Mutations in a minibinder against the protocatechuate 3,4-dioxygenase beta subunit

The binder covers a short helical stretch and several neighbouring loops on the protocatechuate 3,4-dioxygenase beta subunit from Pseudomonadota. All structures, and each mutation's effect on binding, are computed rather than measured.

Target sequence: MKTVAVDLLRRRLLAASALWIGGSVLIPVARALGGVRAPTPANALGPFYPRHPPAEVDADLAVVEGQRGRAAGTPLSVSGRVLDRHGRAIAGARIEVWQANAYGRYHHPGDGNASGPLDPAFQGYALLHSGGNGSFRFASVMPGPYTGRTPHIHYLIDAAGTRLVTQMFFAGEPRNAEDFLYAALPDAGRVAATAIDVAAPAAGGRAVQWDIVLATG

Starting 88-residue binder: MKIYNVDVTLYDEDDEILATYNVKAIKKPAGKYAYYEGTVRDKKSGELLTILVGVDPKGKVLPFAKVSPVSKQSDLLIWKTDVKISEA

Structure prediction before any mutation:
């Protein structure tokens, strides 16, 4: 019989934690001294990570070539930087993002019909690389909640021999307090996992900034 | 503080048992939802694991458990579980 520890070693989820010696002592001291940012906390991959790459992986999750119009829901712009814990840019980081559509439904075959309707115009996944200043950007729609989960976006980041699996949450979302994957994070972790609202584009919608801080440097 | 026994069986993608634990847990609120949090030592690996199991407002177990080695910031979501919760 396999053990949970053996299975954890086999899963692609373990890479990010190996780089942070973290206990609360290191993180609070770094914040007190200034200049060192709290690392983005790890969080669960979830059951809906795509098993096969979709045909379209570009940075606009709200459009599928050949489908009419844009995906349903509140338009969302996401920007940020991939940084080390000293705020230095990490260029060339490989970033996968995936999320439910506006109805809380993933494009994954395992999500079945129980979670809400599919949206043919919703791509639901993107593969990005951070730029020379660590920047990344994508367009999407606000993900819908589903049972036990507040609106969130999943990320997998590979950079500098480090892997981080995490989830981005949204400020002002009342369901955050009802999601135990959010509620169980320590206070600094909840802050680090929550995107900051910024000025929306002239076309409307919501814009957020979320810096991803890896526990390297 | 009230202590609960959380009997949890974790399964892999092939419905094979990964592990079975009895976890001494405390119940914590998440708004109208709740979760049970405790640590347990995995006898095979020696790893100390933090296990979280969520319940909805009616007490129905949510369809996933979070498993985290205490020594590492590494999280795993196990989506095939069998959970029984009782007062210790």
């Amino acid at each position: 019989m396999k053990t949970v520890a053996v299975d954890l070693l086999r899963r692609r989820l373990l890479a990010a934690s190996a780089l942070w010696i973290g206990g609360s002592v290191l993180i609070p001291v770094a914040r007190a001294l200034g200049g060192v940012r709290a690392p983005t906390p790890a969080n669960a991959l979830g059951p809906f990570y795509p098993r096969h790459p979709p045909a379209e992986v570009d940075a606009d999750l709200a459009v599928v070539e050949g489908q009419r119009g844009r995906a349903a829901g509140t338009p969302l712009s996401v920007s940020g930087r991939v940084l080390d814990r000293h705020g230095r840019a990490i260029a060339g980081a490989r970033i996968e993002v995936w999320q439910a559509n506006a109805y809380g439904r993933y494009h994954h075959p395992g999500d079945g019909n129980a979670s809400g309707p599919l949206d043919p115009a919703f791509q639901g996944y993107a593969l990005l690389h951070s730029g020379g200043n660590g920047s990344f950007r994508f367009a999407s729609v606000m993900p819908g909640p589903y049972t036990g989960r507040t609106p969130h976006i999943h990320y997998l980041i590979d950079a500098a021999g480090t892997r981080l699996v995490t989830q981005m949450f949204f400020a002002g979302e009342p369901r955050n307090a009802e999601d135990f994957l959010y509620a169980a994070l320590p206070d600094a972790g909840r802050v680090a996992a929550t995107a900051i609202d910024v000025a929306a584009p002239a076309a409307g919608g919501r814009a957020v900034q979320w810096d991803i801080v890896l526990a390297t440097g | 503080m009230k202590i609960y026994n959380v009997d949890v069986t974790l399964y892999d993608e092939d419905d094979e048992i990964l592990a079975t634990y009895n976890v001494k847990a405390i119940k914590k609120p998440a708004g109208k939802y709740a979760y049970y949090e405790g640590t347990v030592r995995d006898k095979k690996s020696g790893e100390l694991l933090t296990i979280l199991v969520g319940v909805d407002p009616k007490g129905k177990v949510l369809p996933f458990a979070k498993v985290s080695p205490v020594s590492k910031q590494s999280d795993l979501l196990i989506w095939k579980t069998d959970v029984k919760i009782s007062e210790a």

Mutations are made in the running best, initially the starting binder. In Y21M+L62F, binder Tyr21 originally grazes target Val4, while Leu62 rests on target Gly148 and Phe180. The variant is predicted to bind worse. It yields no reliable pose, so contacts cannot explain the loss.

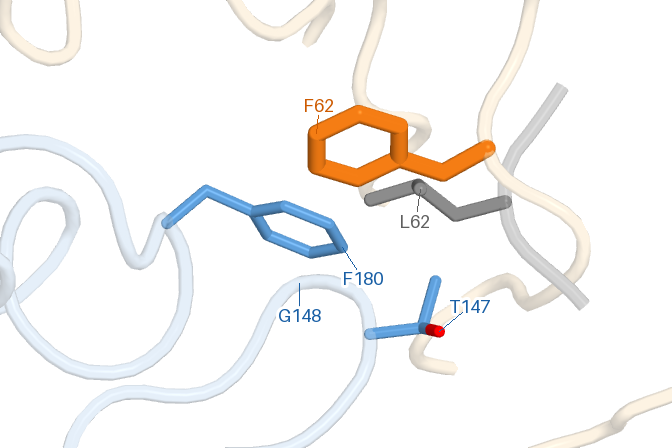
L62F near target Thr147, Gly148 and Phe180, with the old side chain gray, the new one orange and target residues blue. Dashes in these pictures mark polar contacts in a single prediction; a bond that most other predictions lack is treated as absent in the text.

I78L+W79V changes binder Ile78, which has no steady partner, and Trp79, which lies against target Pro47. A large predicted loss follows, with no dependable placement. Valine may be too small to replace the aromatic ring, though its effect is not isolated.

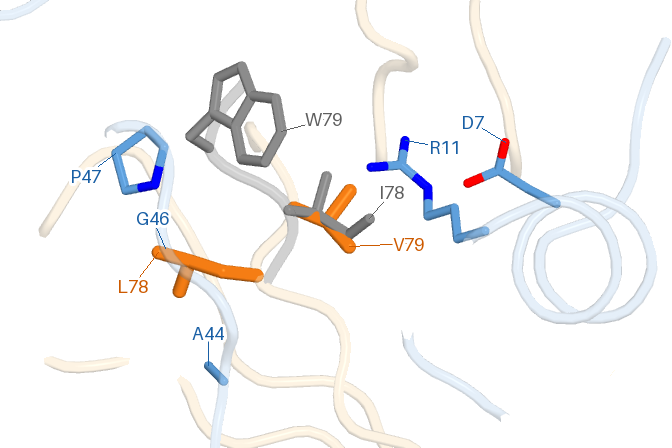
I78L+W79V laid onto the earlier pose, near target Gly46 and Pro47.

G31R+Q73V replaces binder Gly31, whose backbone hydrogen-bonds to that of target Ala177, and Gln73, which skims target Trp20 and Ala42. It scores far below the start, and its pose is uncertain. One loop may need glycine's flexibility, or the other glutamine's polarity.

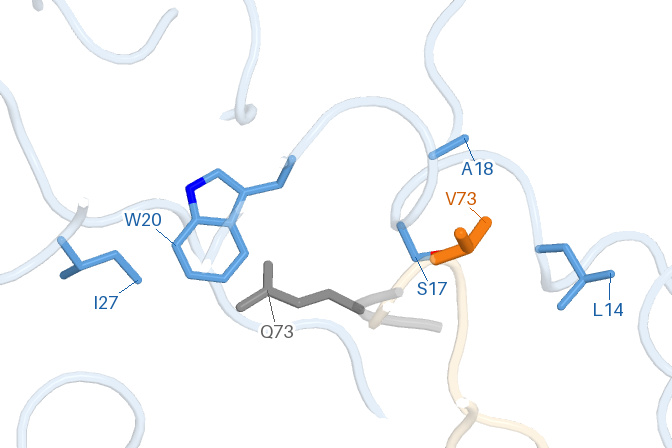
Q73V laid onto the earlier pose, near target Ser17 and Trp20.

In A30K+L76W, the outgoing Ala30 touches target Glu178 and Leu76 touches target Leu13. The pair is predicted to impair binding severely. No convincing complex emerges despite lysine's potential attraction to glutamate, perhaps because one larger side chain does not fit.

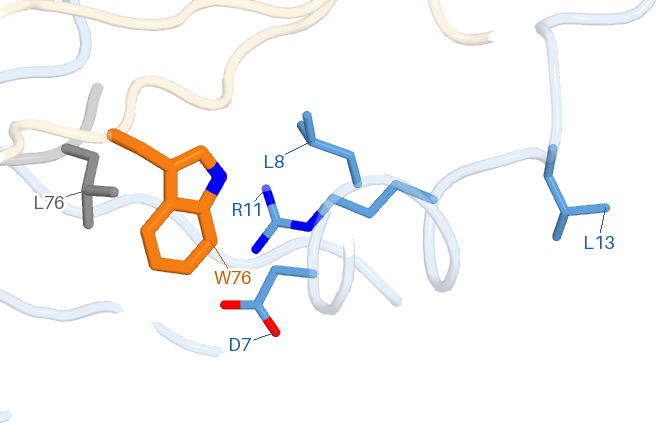
L76W beside target Leu8, Arg11 and Leu13.

L77D+W79Y alters binder Leu77 and Trp79, which sit on target Gly46 and Pro47, respectively. The result is a large predicted gain and a new running best. In a shifted pose, Asp77 forms a salt bridge with target Arg163, and Tyr79 meets target Leu45, Tyr49 and Arg51. Binder Tyr33 gains a hydrogen bond to the target Gly148 backbone, while binder Gly31 loses its own. Charge pairing and a smaller ring plausibly both contribute.

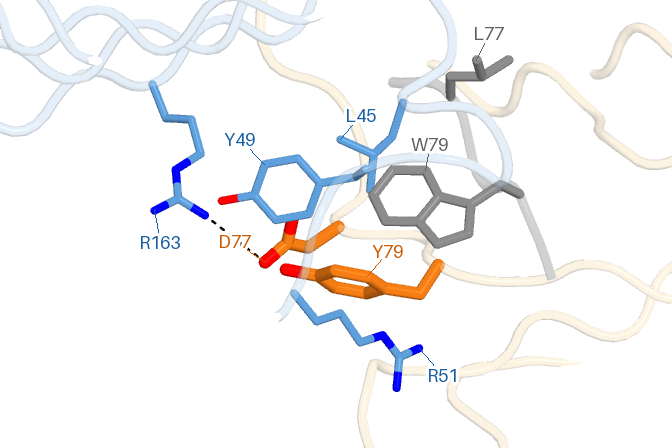
L77D+W79Y near target Leu45, Tyr49, Arg51 and Arg163, with the old binder laid onto the new pose.

A30G+Y35L trims binder Ala30, now against target Glu178 and Phe180, and Tyr35, against target Phe180 and Ala184. The variant scores far below the running best and cannot be placed reliably. Reduced nonpolar cover over the target helix is a possible cause.

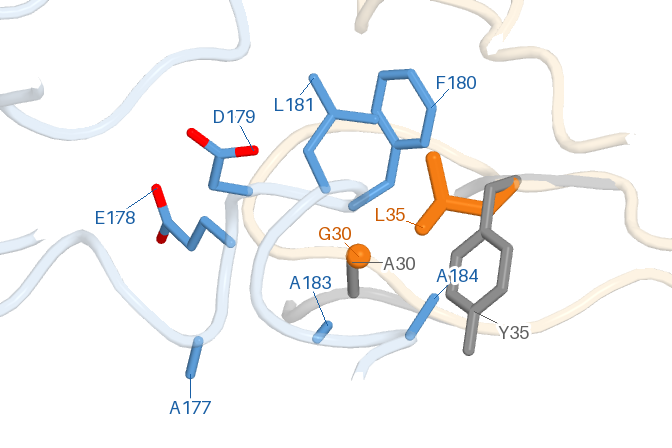
A30G+Y35L laid onto the earlier pose, near target Glu178, Phe180 and Ala184.

A30H+D77Q replaces the same alanine and the aspartate paired with target Arg163. It is predicted to bind much worse. His30 hydrogen-bonds to the target Ala177 backbone and touches target Glu178 and Ala183, while Gln77 lies on target Val165. These contacts may not compensate for the missing salt bridge, or for binder Lys66 losing its hydrogen bond to target Ala42.

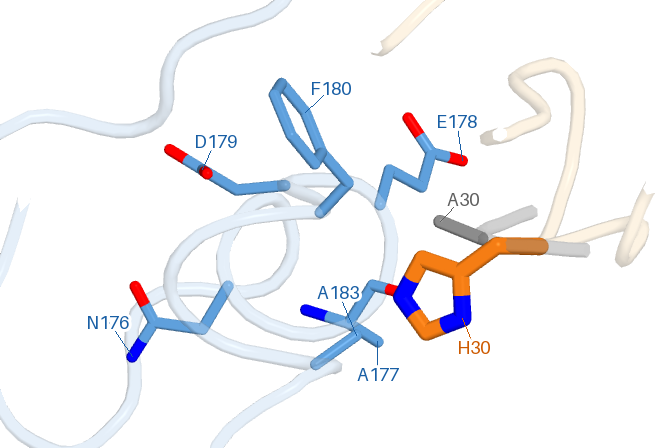
A30H among target Ala177, Glu178 and Ala183.

P69F+Y79F changes binder Pro69, which lacks steady target contact, and Tyr79, which touches target Leu45, Tyr49 and Arg51. The pair is predicted to improve binding and joins Asp77 in the running best. Phe69 finds no steady partner and Phe79 keeps only Leu45, but binder Gly31 recovers its backbone bond and binder Asp75 settles against target Ala42 and Asn43. The benefit may be indirect, and neither mutation can be credited alone.

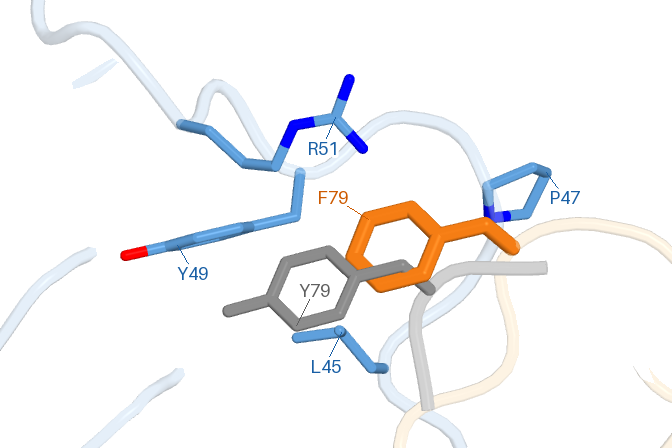
Y79F beside target Leu45, Pro47, Tyr49 and Arg51.

In A30N+D77Q, binder Ala30 starts against target Glu178, and Asp77 against target Leu45 and Arg163. The predicted loss is large. Asn30 hydrogen-bonds to the Glu178 backbone, but neighbouring Gly31 loses its bond, and Gln77 again trades the salt bridge for target Val165. Either change could be responsible.

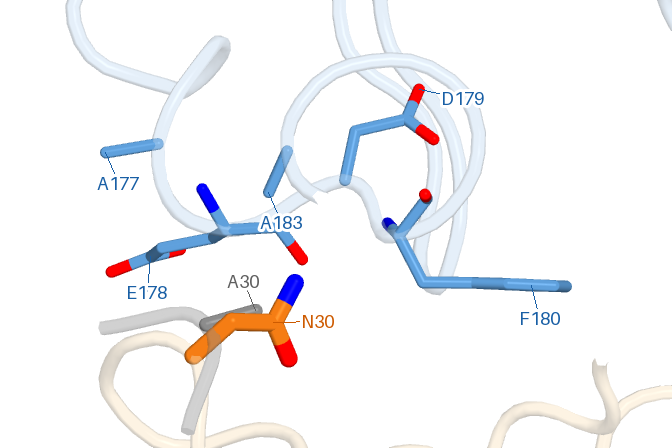
A30N near target Ala177, Glu178 and Phe180.

G54S+I78M concerns two marginal contacts: binder Gly54 with target Phe180, and Ile78 with target Gly46 and Pro47. It scores below the running best. Ser54 reaches Phe180 and Met78 reaches target Leu45, Tyr49 and Arg51, but the pose shifts. Binder Tyr33 loses its hydrogen bond, Leu62 leaves Phe180, and Phe64 leaves target Arg149, suggesting that the new contacts displace more useful ones.

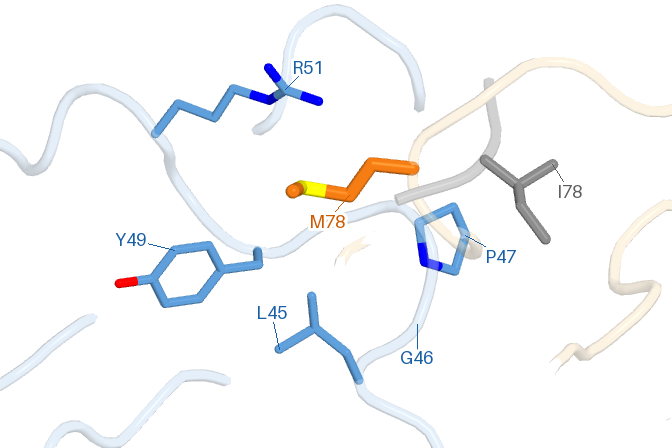
I78M near target Leu45, Tyr49 and Arg51, with the old binder laid onto the new pose.

L52Q+F79W replaces binder Leu52, on target Phe180 and Ala184, and Phe79, on target Leu45. This variant is predicted to bind worse. Gln52 retains only Phe180, while Trp79 adds target Tyr49 and Arg163 in a shifted pose that sheds contacts elsewhere. The bulkier ring may displace the binder, or glutamine may cover the nonpolar helix face poorly.

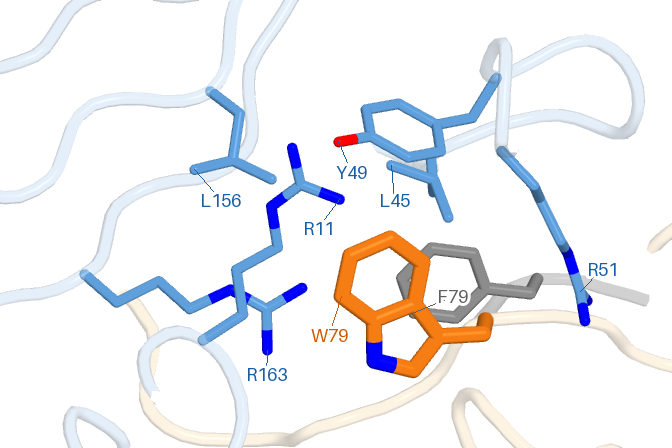
F79W near target Leu45, Tyr49 and Arg163, with the old binder laid onto the new pose.

E13Y+D77Y exchanges two acidic binder residues: Glu13, against target Arg51, and Asp77, paired with target Arg163. Predicted binding is about unchanged, and the running best stays. Tyr13 hydrogen-bonds to the backbone of target Tyr49 and Arg51, while Tyr77 lies across target Leu45, Arg163 and Val165. Together these contacts may offset the lost salt bridge.

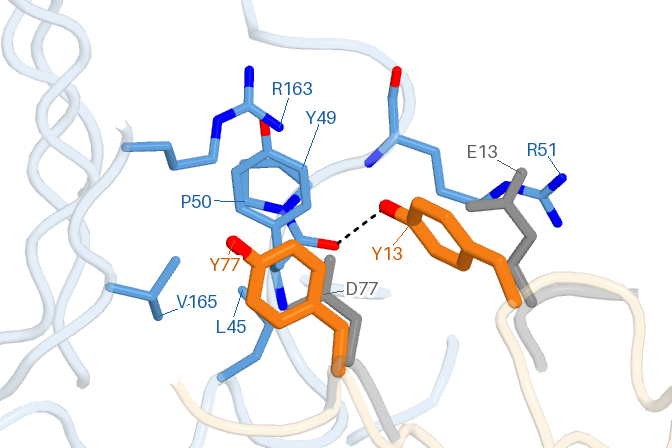
E13Y+D77Y among target Leu45, Tyr49, Arg51, Arg163 and Val165.

E13K+A30R places positive charges where binder Glu13 meets target Arg51 and Ala30 meets target Glu178. The outcome is a predicted loss. Lys13 bonds to Arg51 through its backbone, and Arg30 touches target Glu178 and Ala183 without a salt bridge. Binder Gly31 and Lys32 lose their helix contacts, suggesting that arginine unsettles the adjoining loop.

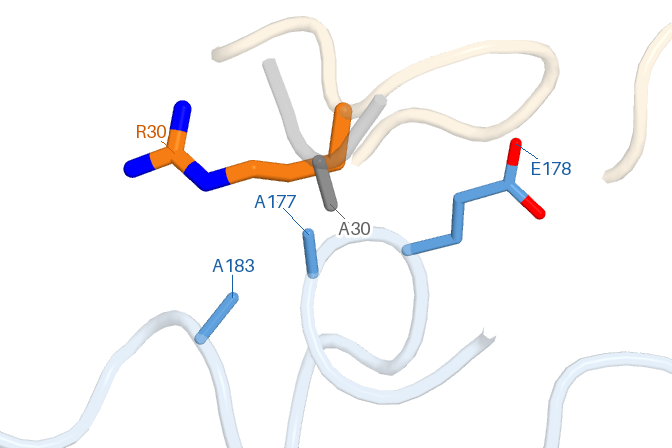
A30R beside target Ala177, Glu178 and Ala183.

Y33F+I78W alters binder Tyr33, hydrogen-bonded to target Gly148, and Ile78, which brushes target Gly46 and Pro47. It scores about level with the running best and is not kept. Phe33 preserves the ring's contacts without the hydrogen bond, and Trp78 rests on Gly46 and Pro47. The hydroxyl may be dispensable, or tryptophan may compensate.

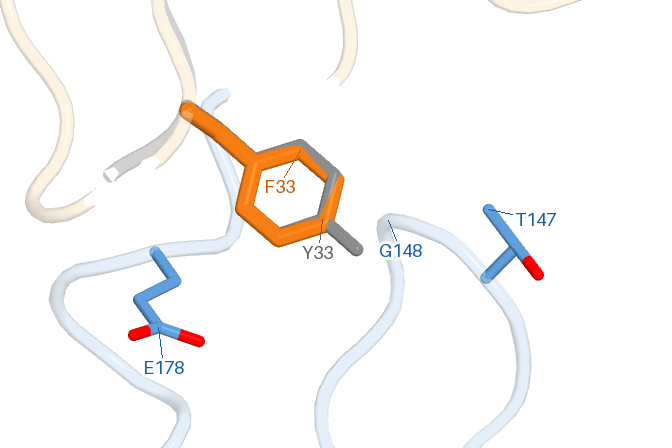
Y33F near target Thr147, Gly148 and Glu178.

K32L+L52H changes binder Lys32, on target Glu178, and Leu52, on target Phe180 and Ala184. Predicted binding holds roughly steady, and neither mutation is carried forward. Leu32 only grazes Glu178 and binder Gly31 loses its bond, but His52 keeps both partners, suggesting that its ring can stand in for leucine.

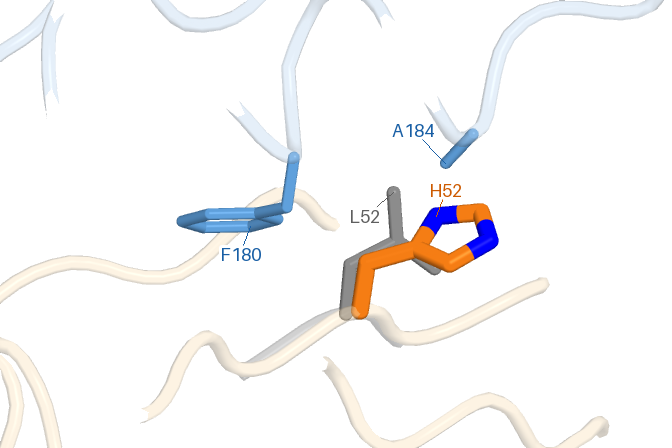
L52H beside target Phe180 and Ala184.

The best design overall carries P69F+L77D+W79F relative to the start, scores far above it, and has a confidently modelled interface.

Final sequence: MKIYNVDVTLYDEDDEILATYNVKAIKKPAGKYAYYEGTVRDKKSGELLTILVGVDPKGKVLPFAKVSFVSKQSDLDIFKTDVKISEA

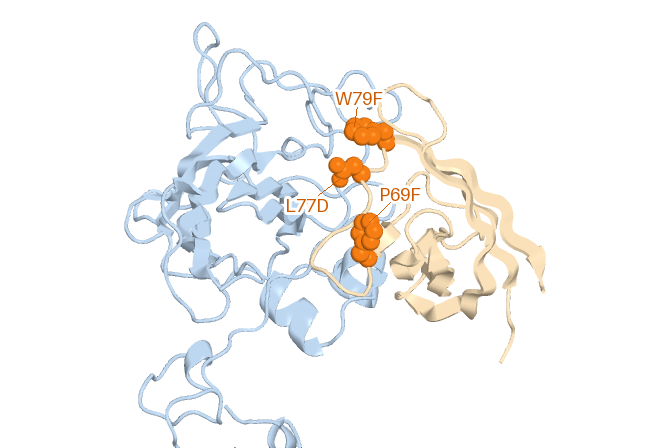
The final complex, with the target pale blue, the binder pale orange and side chains that differ from the start as orange spheres.

The predictions favor covering the helix face around target Phe180, Leu181 and Ala184 with aromatic or aliphatic side chains at binder positions 35, 52, 62 and 64. Alongside, they favor binder Ala30, Gly31 and a ring at 33 near target Ala177 and Glu178. Polar binder Lys66, Gln73 and Asp75 hydrogen-bond to the backbone of target loops. Binder position 77 suits aspartate opposite target Arg163, or tyrosine when accompanied by binder Tyr13, and position 79 suits a single aromatic ring against target Leu45.

The predictions disfavor replacing binder Ala30, glutamine at 77, and valine or tryptophan at 79, although each is tested only alongside another mutation. They also argue against adding local contacts at the cost of existing ones across the interface.